The target is a PAAR motif protein.

Target sequence: MGQPAAKQGDKIVGVDIHIVMVPTPAGEVPTPLPHPFAGTIDGGLSSNVKINGKPAATVSSTATNSPKHIPTPPGTRFQKQPTDKATIQMGSFTVKINGKQAARMGDVAMTCNDPTDAPMGTVVTVGAPTVMIG

Starting nanobody, numbered sequentially along the chain: QVQLVESGGRLVQTGGSLRLSCAASGDTSSIKVMGWFRQAPGKEREFVAAISWFNGNPYYADSVAGRFTISRDNAKNTVALQMNSLKPEDTAIYYCAASLTYPRYGDFDYWGQGTQVTVSS

A model of the two together, with the target as the first chain:
Amino acid sequence: MGQPAAKQGDKIVGVDIHIVMVPTPAGEVPTPLPHPFAGTIDGGLSSNVKINGKPAATVSSTATNSPKHIPTPPGTRFQKQPTDKATIQMGSFTVKINGKQAARMGDVAMTCNDPTDAPMGTVVTVGAPTVMIG
Amino acid sequence: QVQLVESGGRLVQTGGSLRLSCAASGDTSSIKVMGWFRQAPGKEREFVAAISWFNGNPYYADSVAGRFTISRDNAKNTVALQMNSLKPEDTAIYYCAASLTYPRYGDFDYWGQGTQVTVSS
Repeated sequence: MGQPAAKQGDKIVGVDIHIVMVPTPAGEVPTPLPHPFAGTIDGGLSSNVKINGKPAATVSSTATNSPKHIPTPPGTRFQKQPTDKATIQMGSFTVKINGKQAARMGDVAMTCNDPTDAPMGTVVTVGAPTVMIG
Repeated sequence: QVQLVESGGRLVQTGGSLRLSCAASGDTSSIKVMGWFRQAPGKEREFVAAISWFNGNPYYADSVAGRFTISRDNAKNTVALQMNSLKPEDTAIYYCAASLTYPRYGDFDYWGQGTQVTVSS
């Protein structure tokens, strides 16, 4: 049928891989470990289209992970500081908002990852779905 | 290089059902999206459906939403299109497509040869 349209305040969720430094008797060992990402869509939003009274999200809309990543135990520090950001990567093939693909529940987002950002995020809409996009 | 081979196109009656399949081979590890497009005689090729390889998220054209279902067969590196409640306007050559990036406007990297679907009155 279609998926609920995404908007400001919706979430991007996933599991990021970040390299943490794990202490051992022989020294620190760089270790890739999972880090839950749960970001709120808060940037790059439509200026004139609203979903449930909130600015609509599109490809290139951004989300901020909160709480920020902390090193997954037994890691004690990150090798590279996570950006704690996600960016919606792909949206509707048929509906555009201001020339960009409209975003909807289930869309892929790039999240911060090591060594480089990766498509590990999924858009999750909150609240009653009122606008559905195919 | 990626090769795509469609199958399943045939003649069906209005209201009938049909399942198309597309097998991907070659350097398939970088595929991000697979999908289906169609082209009727004298018309431009149009988007039908797509599926994100990462999370299985489907995308549909308005004209097929609720009637067609795209799915991924994880075991065989294939994508399928289940077409129900077929109408004469669904008559077209159906093309499988694959993208190594996240396409914005139907700009897929690889295309199959097509399979004919004909829906009779």

All structures and binding outcomes here come from computed models, not from measurements.

Does the mutation F54L help or harm predicted binding? It harms it greatly. In the parent, the best design so far, Phe54 of CDR2 lies against the target's Val108, Pro119 and Met120. Leucine is also hydrophobic but has a different shape, and the mutant cannot be placed on the target with confidence. The lost ring contacts may matter, though they do not explain so large a drop.

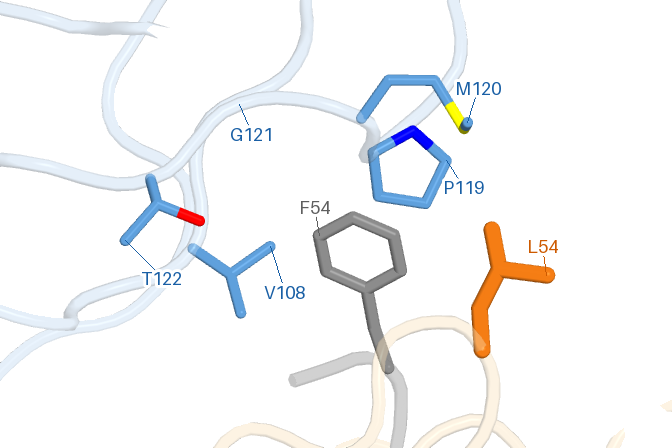
F54L near Val108, Pro119 and Met120, with the old side chain in gray, the new one in orange and the target's residues in blue. Dashes in these pictures mark polar contacts in a single prediction; the text counts only contacts that most of the models share.

What's the likely effect of R104S? Likely a loss in binding. The binder's Arg104, in CDR3, reaches the target's Val59 and hydrogen-bonds to the Gln89 backbone, while its own backbone bonds to Gln101. Serine only rests against Gln101, probably because it is too short to do more. In CDR2, Asn55 also loses its hydrogen bond to the target's Thr122, and Asn57 its bond to the target's Arg104.

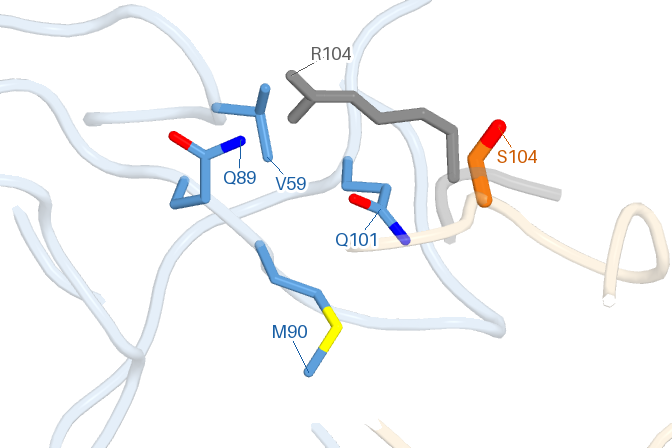
R104S with the target's Val59, Gln89 and Gln101.

Is the R104D mutant a poorer binder than the parent? Yes, it is predicted to be poorer. Aspartate forms a salt bridge with the target's Lys96, and the binder's Tyr105 gains contact with the target's Thr94. But the arginine's contacts disappear, as do the hydrogen bonds from the binder's Asn57 to the target's Arg104 and Asp107. The new charge pair apparently cannot make up for them.

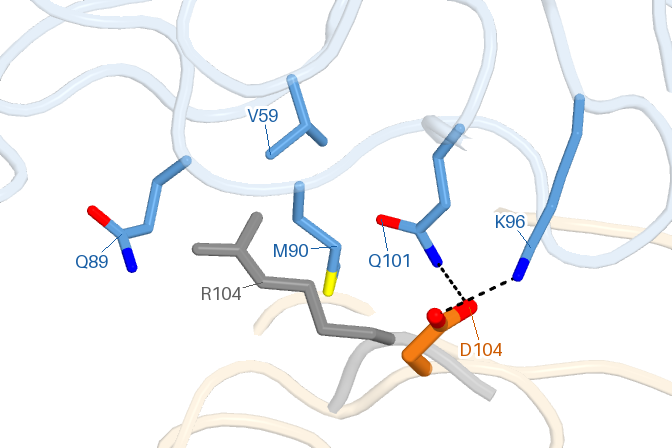
R104D with the target's Val59, Gln89, Lys96 and Gln101.

Plainly put, does Y105E help or harm? It helps predicted binding, and this mutant becomes the parent. Tyr105 in CDR3 leans on the target's Lys96 and hydrogen-bonds to the Gly99 backbone, whereas glutamate only grazes Phe93 and Lys96. These sparse contacts do not explain the gain, but a negative charge near the positive lysine is a plausible reason.

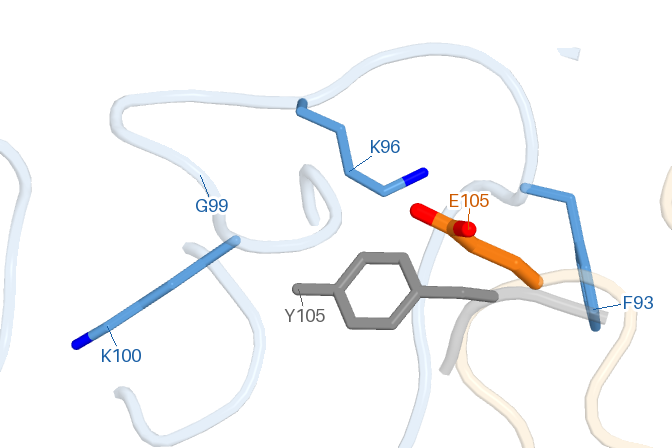
Y105E with the target's Phe93, Lys96 and Gly99.

What is Y102F likely to do? It is likely to weaken binding. At this CDR3 position, either ring sits against the target's Gln89, Met90, Val108 and Pro119. The mutation removes only a hydroxyl, and the contacts give no clear reason for the loss. Perhaps that polar tip suits the partly polar surroundings.

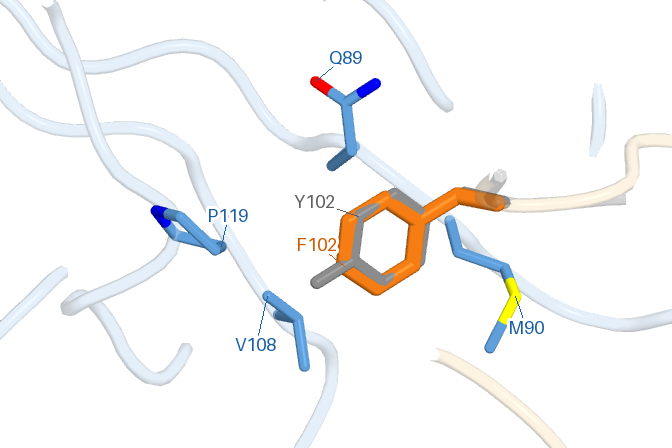
Y102F with the target's Gln89, Met90, Val108 and Pro119.

Is the mutant carrying F54V and P58A a poorer binder than the parent? No, it is predicted to be better, and both mutations are carried forward. The parent's Phe54 touches the target's Val108 and Met120, while valine keeps only Val108. Further along CDR2, alanine preserves Pro58's backbone hydrogen bond to the target's Arg104. The binder's Asn55 loses its bond to Thr122, and its Tyr102 leaves Pro119.

The shrinking contacts do not account for the improvement. The loop may settle more comfortably with a compact valine or without proline's constraint, but neither mutation can be credited alone.

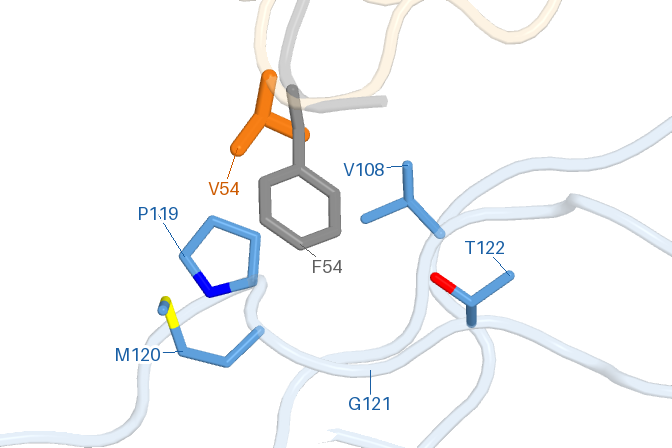
F54V with the target's Val108, Pro119, Met120 and Thr122.

Do P103V and R104W together help or harm? They severely harm predicted binding, leaving no reliable bound model. Pro103 in CDR3 nestles against the target's Met90 and Phe93, and its backbone bonds to Gln101. Valine gives up proline's rigidity, while tryptophan puts a bulky ring in place of the arginine that reaches the Gln89 backbone. Either could unsettle the loop.

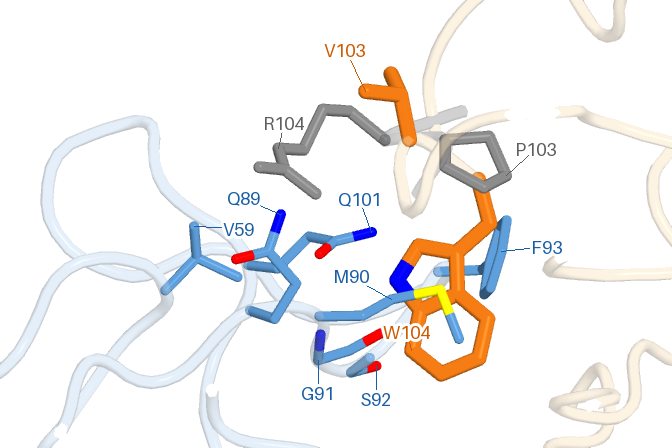
P103V and R104W laid onto the earlier design's pose, near the target's Gln89, Met90, Phe93 and Gln101.

What's the likely effect of V33M? Likely a large loss in binding. Val33 in CDR1 touches the target's Met90, and with methionine there the position of the nanobody becomes uncertain. Both side chains are hydrophobic, so the trouble may be length: the binder's Tyr59, Tyr102 and Pro103 also gather around Met90 and may leave little room.

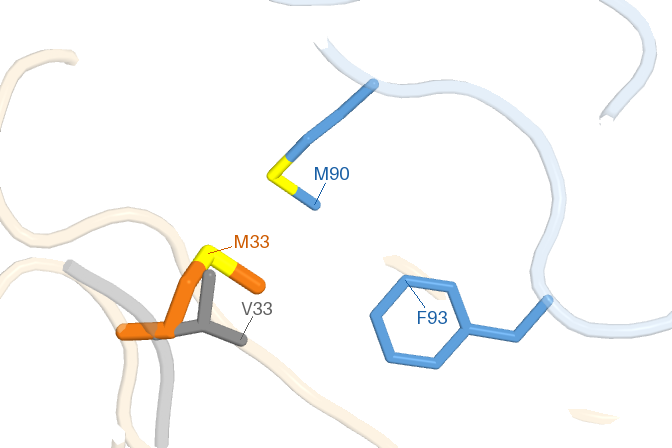
V33M with the target's Met90 and Phe93.

Is the E105F mutant a poorer binder than the parent? Yes, far poorer by prediction, with no trustworthy arrangement of the complex. In the current parent's model, Glu105 forms a salt bridge with the target's Lys96. Phenylalanine has neither that charge nor the hydroxyl of the original tyrosine, which suggests that this position needs a polar group.

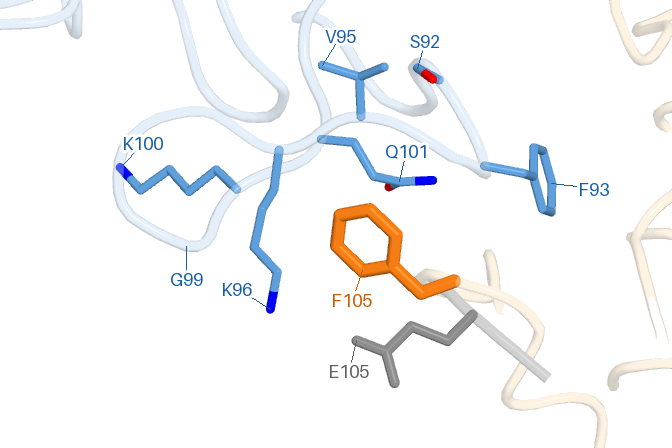
E105F with the target's Phe93, Lys96 and Gln101.

Does pairing Y59V with P103Q help or harm? It does great harm to predicted binding, and no convincing complex emerges. Tyr59 in CDR2 spreads across the target's Met90, Gly91, Ser92, Phe93 and Arg104, and hydrogen-bonds to Asp107. Valine has neither the reach nor the hydroxyl for this. Glutamine meanwhile replaces the binder's Pro103 with a flexible polar chain beside hydrophobic Met90 and Phe93, so either mutation could be responsible.

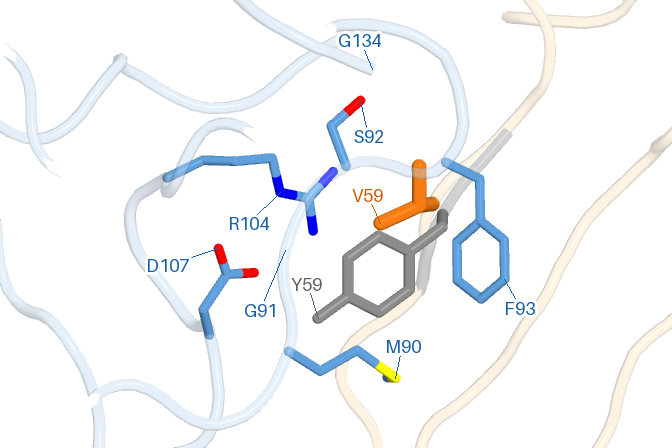
Y59V laid onto the earlier design's pose, near the target's Met90, Phe93, Arg104 and Asp107.

What are Y59S and Y102L likely to do together? They are likely to weaken binding sharply, and the model finds no dependable placement. Serine keeps a hydroxyl, but is probably too short to deliver it to the target's Asp107. Leucine removes the ring that lies against the target's Gln89, Met90 and Val108. Aromatic cover around Met90 is lost at both positions, and their effects cannot be separated.

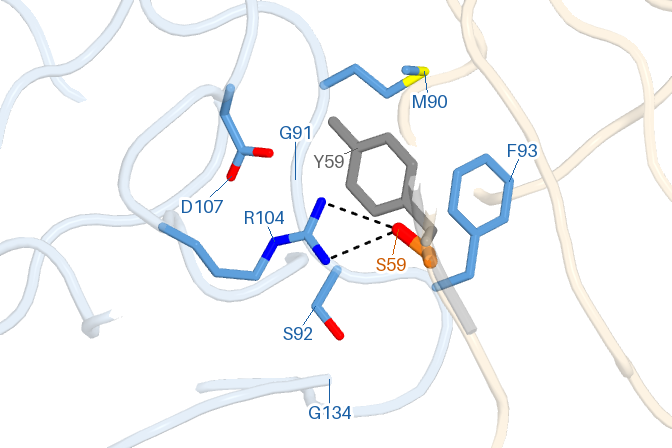
Y59S with the target's Met90, Phe93, Arg104 and Asp107.

Is the E105L mutant a poorer binder than the parent? Yes, it is expected to be much poorer, and how it would dock is unclear. Leucine is close to glutamate in size but cannot form the salt bridge with the target's Lys96. That points to the missing charge and polarity, more than bulk, as the likely cause.

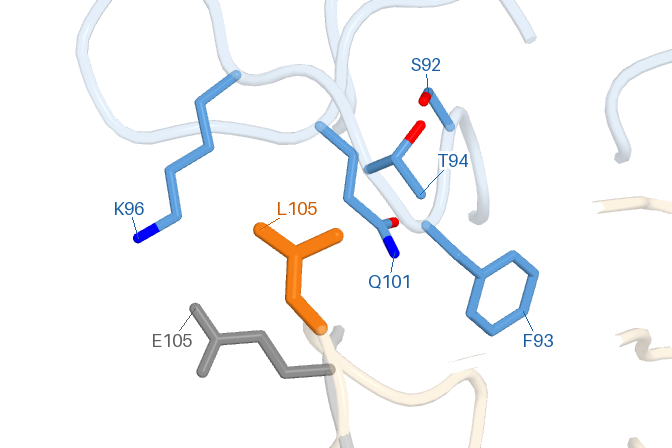
E105L with the target's Phe93, Thr94 and Lys96.

Do V33M and P103W together help or harm? They harm predicted binding badly, and no bound structure can be trusted. Both enlarge a compact residue touching the target's Met90, and tryptophan also replaces proline's snug contact with Phe93. Crowding is plausible, but V33M alone already causes a large loss, so this mutant says little about tryptophan itself.

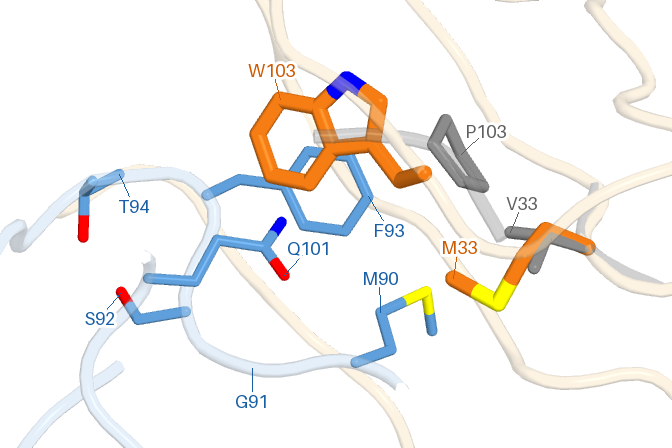
V33M and P103W laid onto the earlier design's pose, near the target's Met90, Phe93 and Gln101.

What's the likely effect of Y59F with R104K? Likely a large loss, with the binding mode left unresolved. Phenylalanine keeps the ring but lacks the hydroxyl that bonds to the target's Asp107. Lysine keeps the charge but lacks arginine's broad hydrogen-bonding tip, and may not hold the target's Gln89 backbone in the same way. Both changes look conservative, yet one or both appear to remove something important.

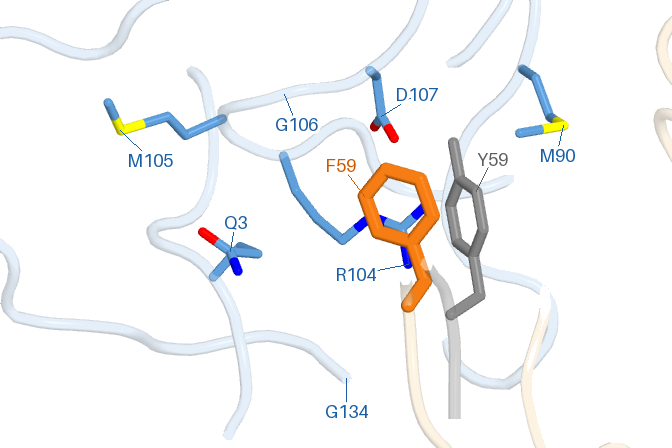
Y59F with the target's Met90, Arg104 and Asp107.

Is the mutant with Y59F and Y102F a poorer binder than the parent? Yes, the prediction is far poorer, with no well-defined complex. Both rings remain available to cover the target's Met90, but both hydroxyls are gone. Y102F alone caused a smaller loss in an earlier parent, so the missing bond from the binder's Tyr59 to the target's Asp107 may add to it, although Y59F is not tested by itself here.

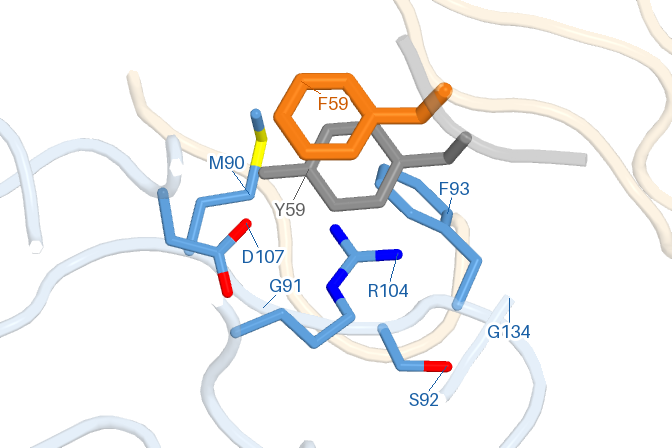
Y59F with the target's Met90, Gly91, Phe93 and Asp107.

Does E105I help or harm predicted binding? It harms it heavily, and the model cannot settle on a complex. Isoleucine, like leucine and phenylalanine, offers the target's Lys96 no partner for its charge. The shared outcome suggests that a purely hydrophobic side chain is unsuitable here, whatever its shape.

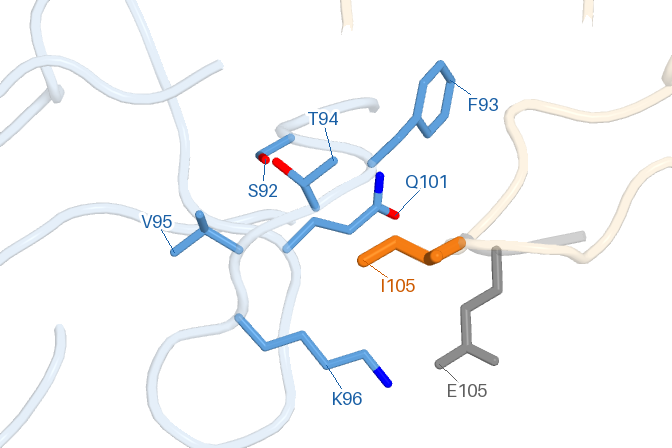
E105I with the target's Phe93, Thr94 and Lys96.

What is Y59W likely to do? It is likely to cause a steep loss in binding, as the mutant has no credible docked position. Tryptophan is aromatic and can donate a hydrogen bond, but it is wider than tyrosine and its donor sits elsewhere. It probably cannot both fit against the target's stretch from Met90 to Phe93 and reach Asp107.

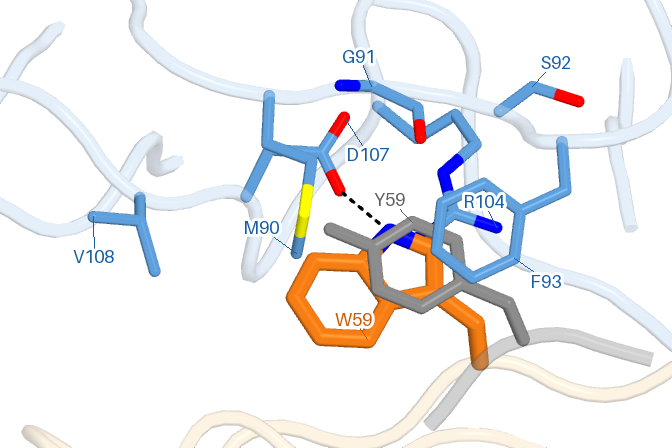
Y59W with the target's Met90, Gly91, Phe93, Arg104 and Asp107.

Which design comes out best overall? The one carrying F54V, P58A and Y105E. It is predicted to bind far better than the starting nanobody, and its interface is modelled with confidence.

Final sequence: QVQLVESGGRLVQTGGSLRLSCAASGDTSSIKVMGWFRQAPGKEREFVAAISWVNGNAYYADSVAGRFTISRDNAKNTVALQMNSLKPEDTAIYYCAASLTYPREGDFDYWGQGTQVTVSS

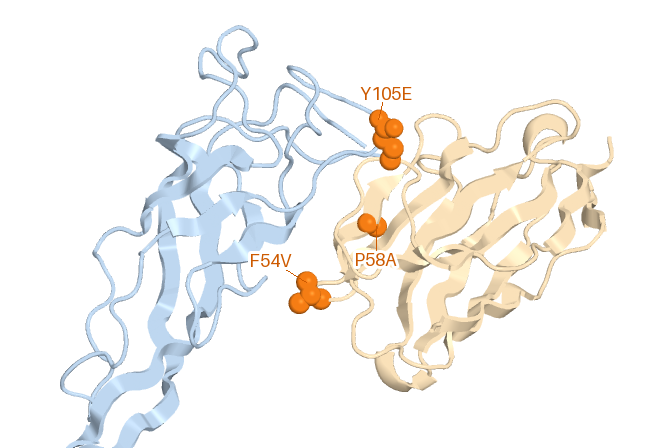
The whole final complex, with the target in pale blue, the binder in pale orange and the side chains that differ from the start as orange spheres.

What does this target want from a binder? The predictions favor close-fitting cover of its Met90 and Phe93, with polar partners around them. The binder's Val33 and Tyr102 meet Met90, its Phe47, Ala50 and Phe108 meet Phe93, and its Tyr59 and Pro103 touch both. Tyrosine is favored at 59, where it also bonds to the target's Asp107, and at 102. Compact residues look safest at 33 and 103, though Pro103 is only ever changed alongside another residue.

Around this core, the models favor arginine at binder position 104 to reach the Gln89 backbone, and glutamate at 105 to pair with Lys96. In CDR2, the binder's Asn55 and Asn57 supply hydrogen bonds to the target's Gly106 backbone, with Asn57 also engaging the target's Arg104 and Asp107. Val54 and Ala58 are favored as a pair.

The predictions argue against purely hydrophobic residues at 105, serine or aspartate at 104, methionine at 33, leucine at 54, phenylalanine at 102 and replacing Tyr59, even with another aromatic residue.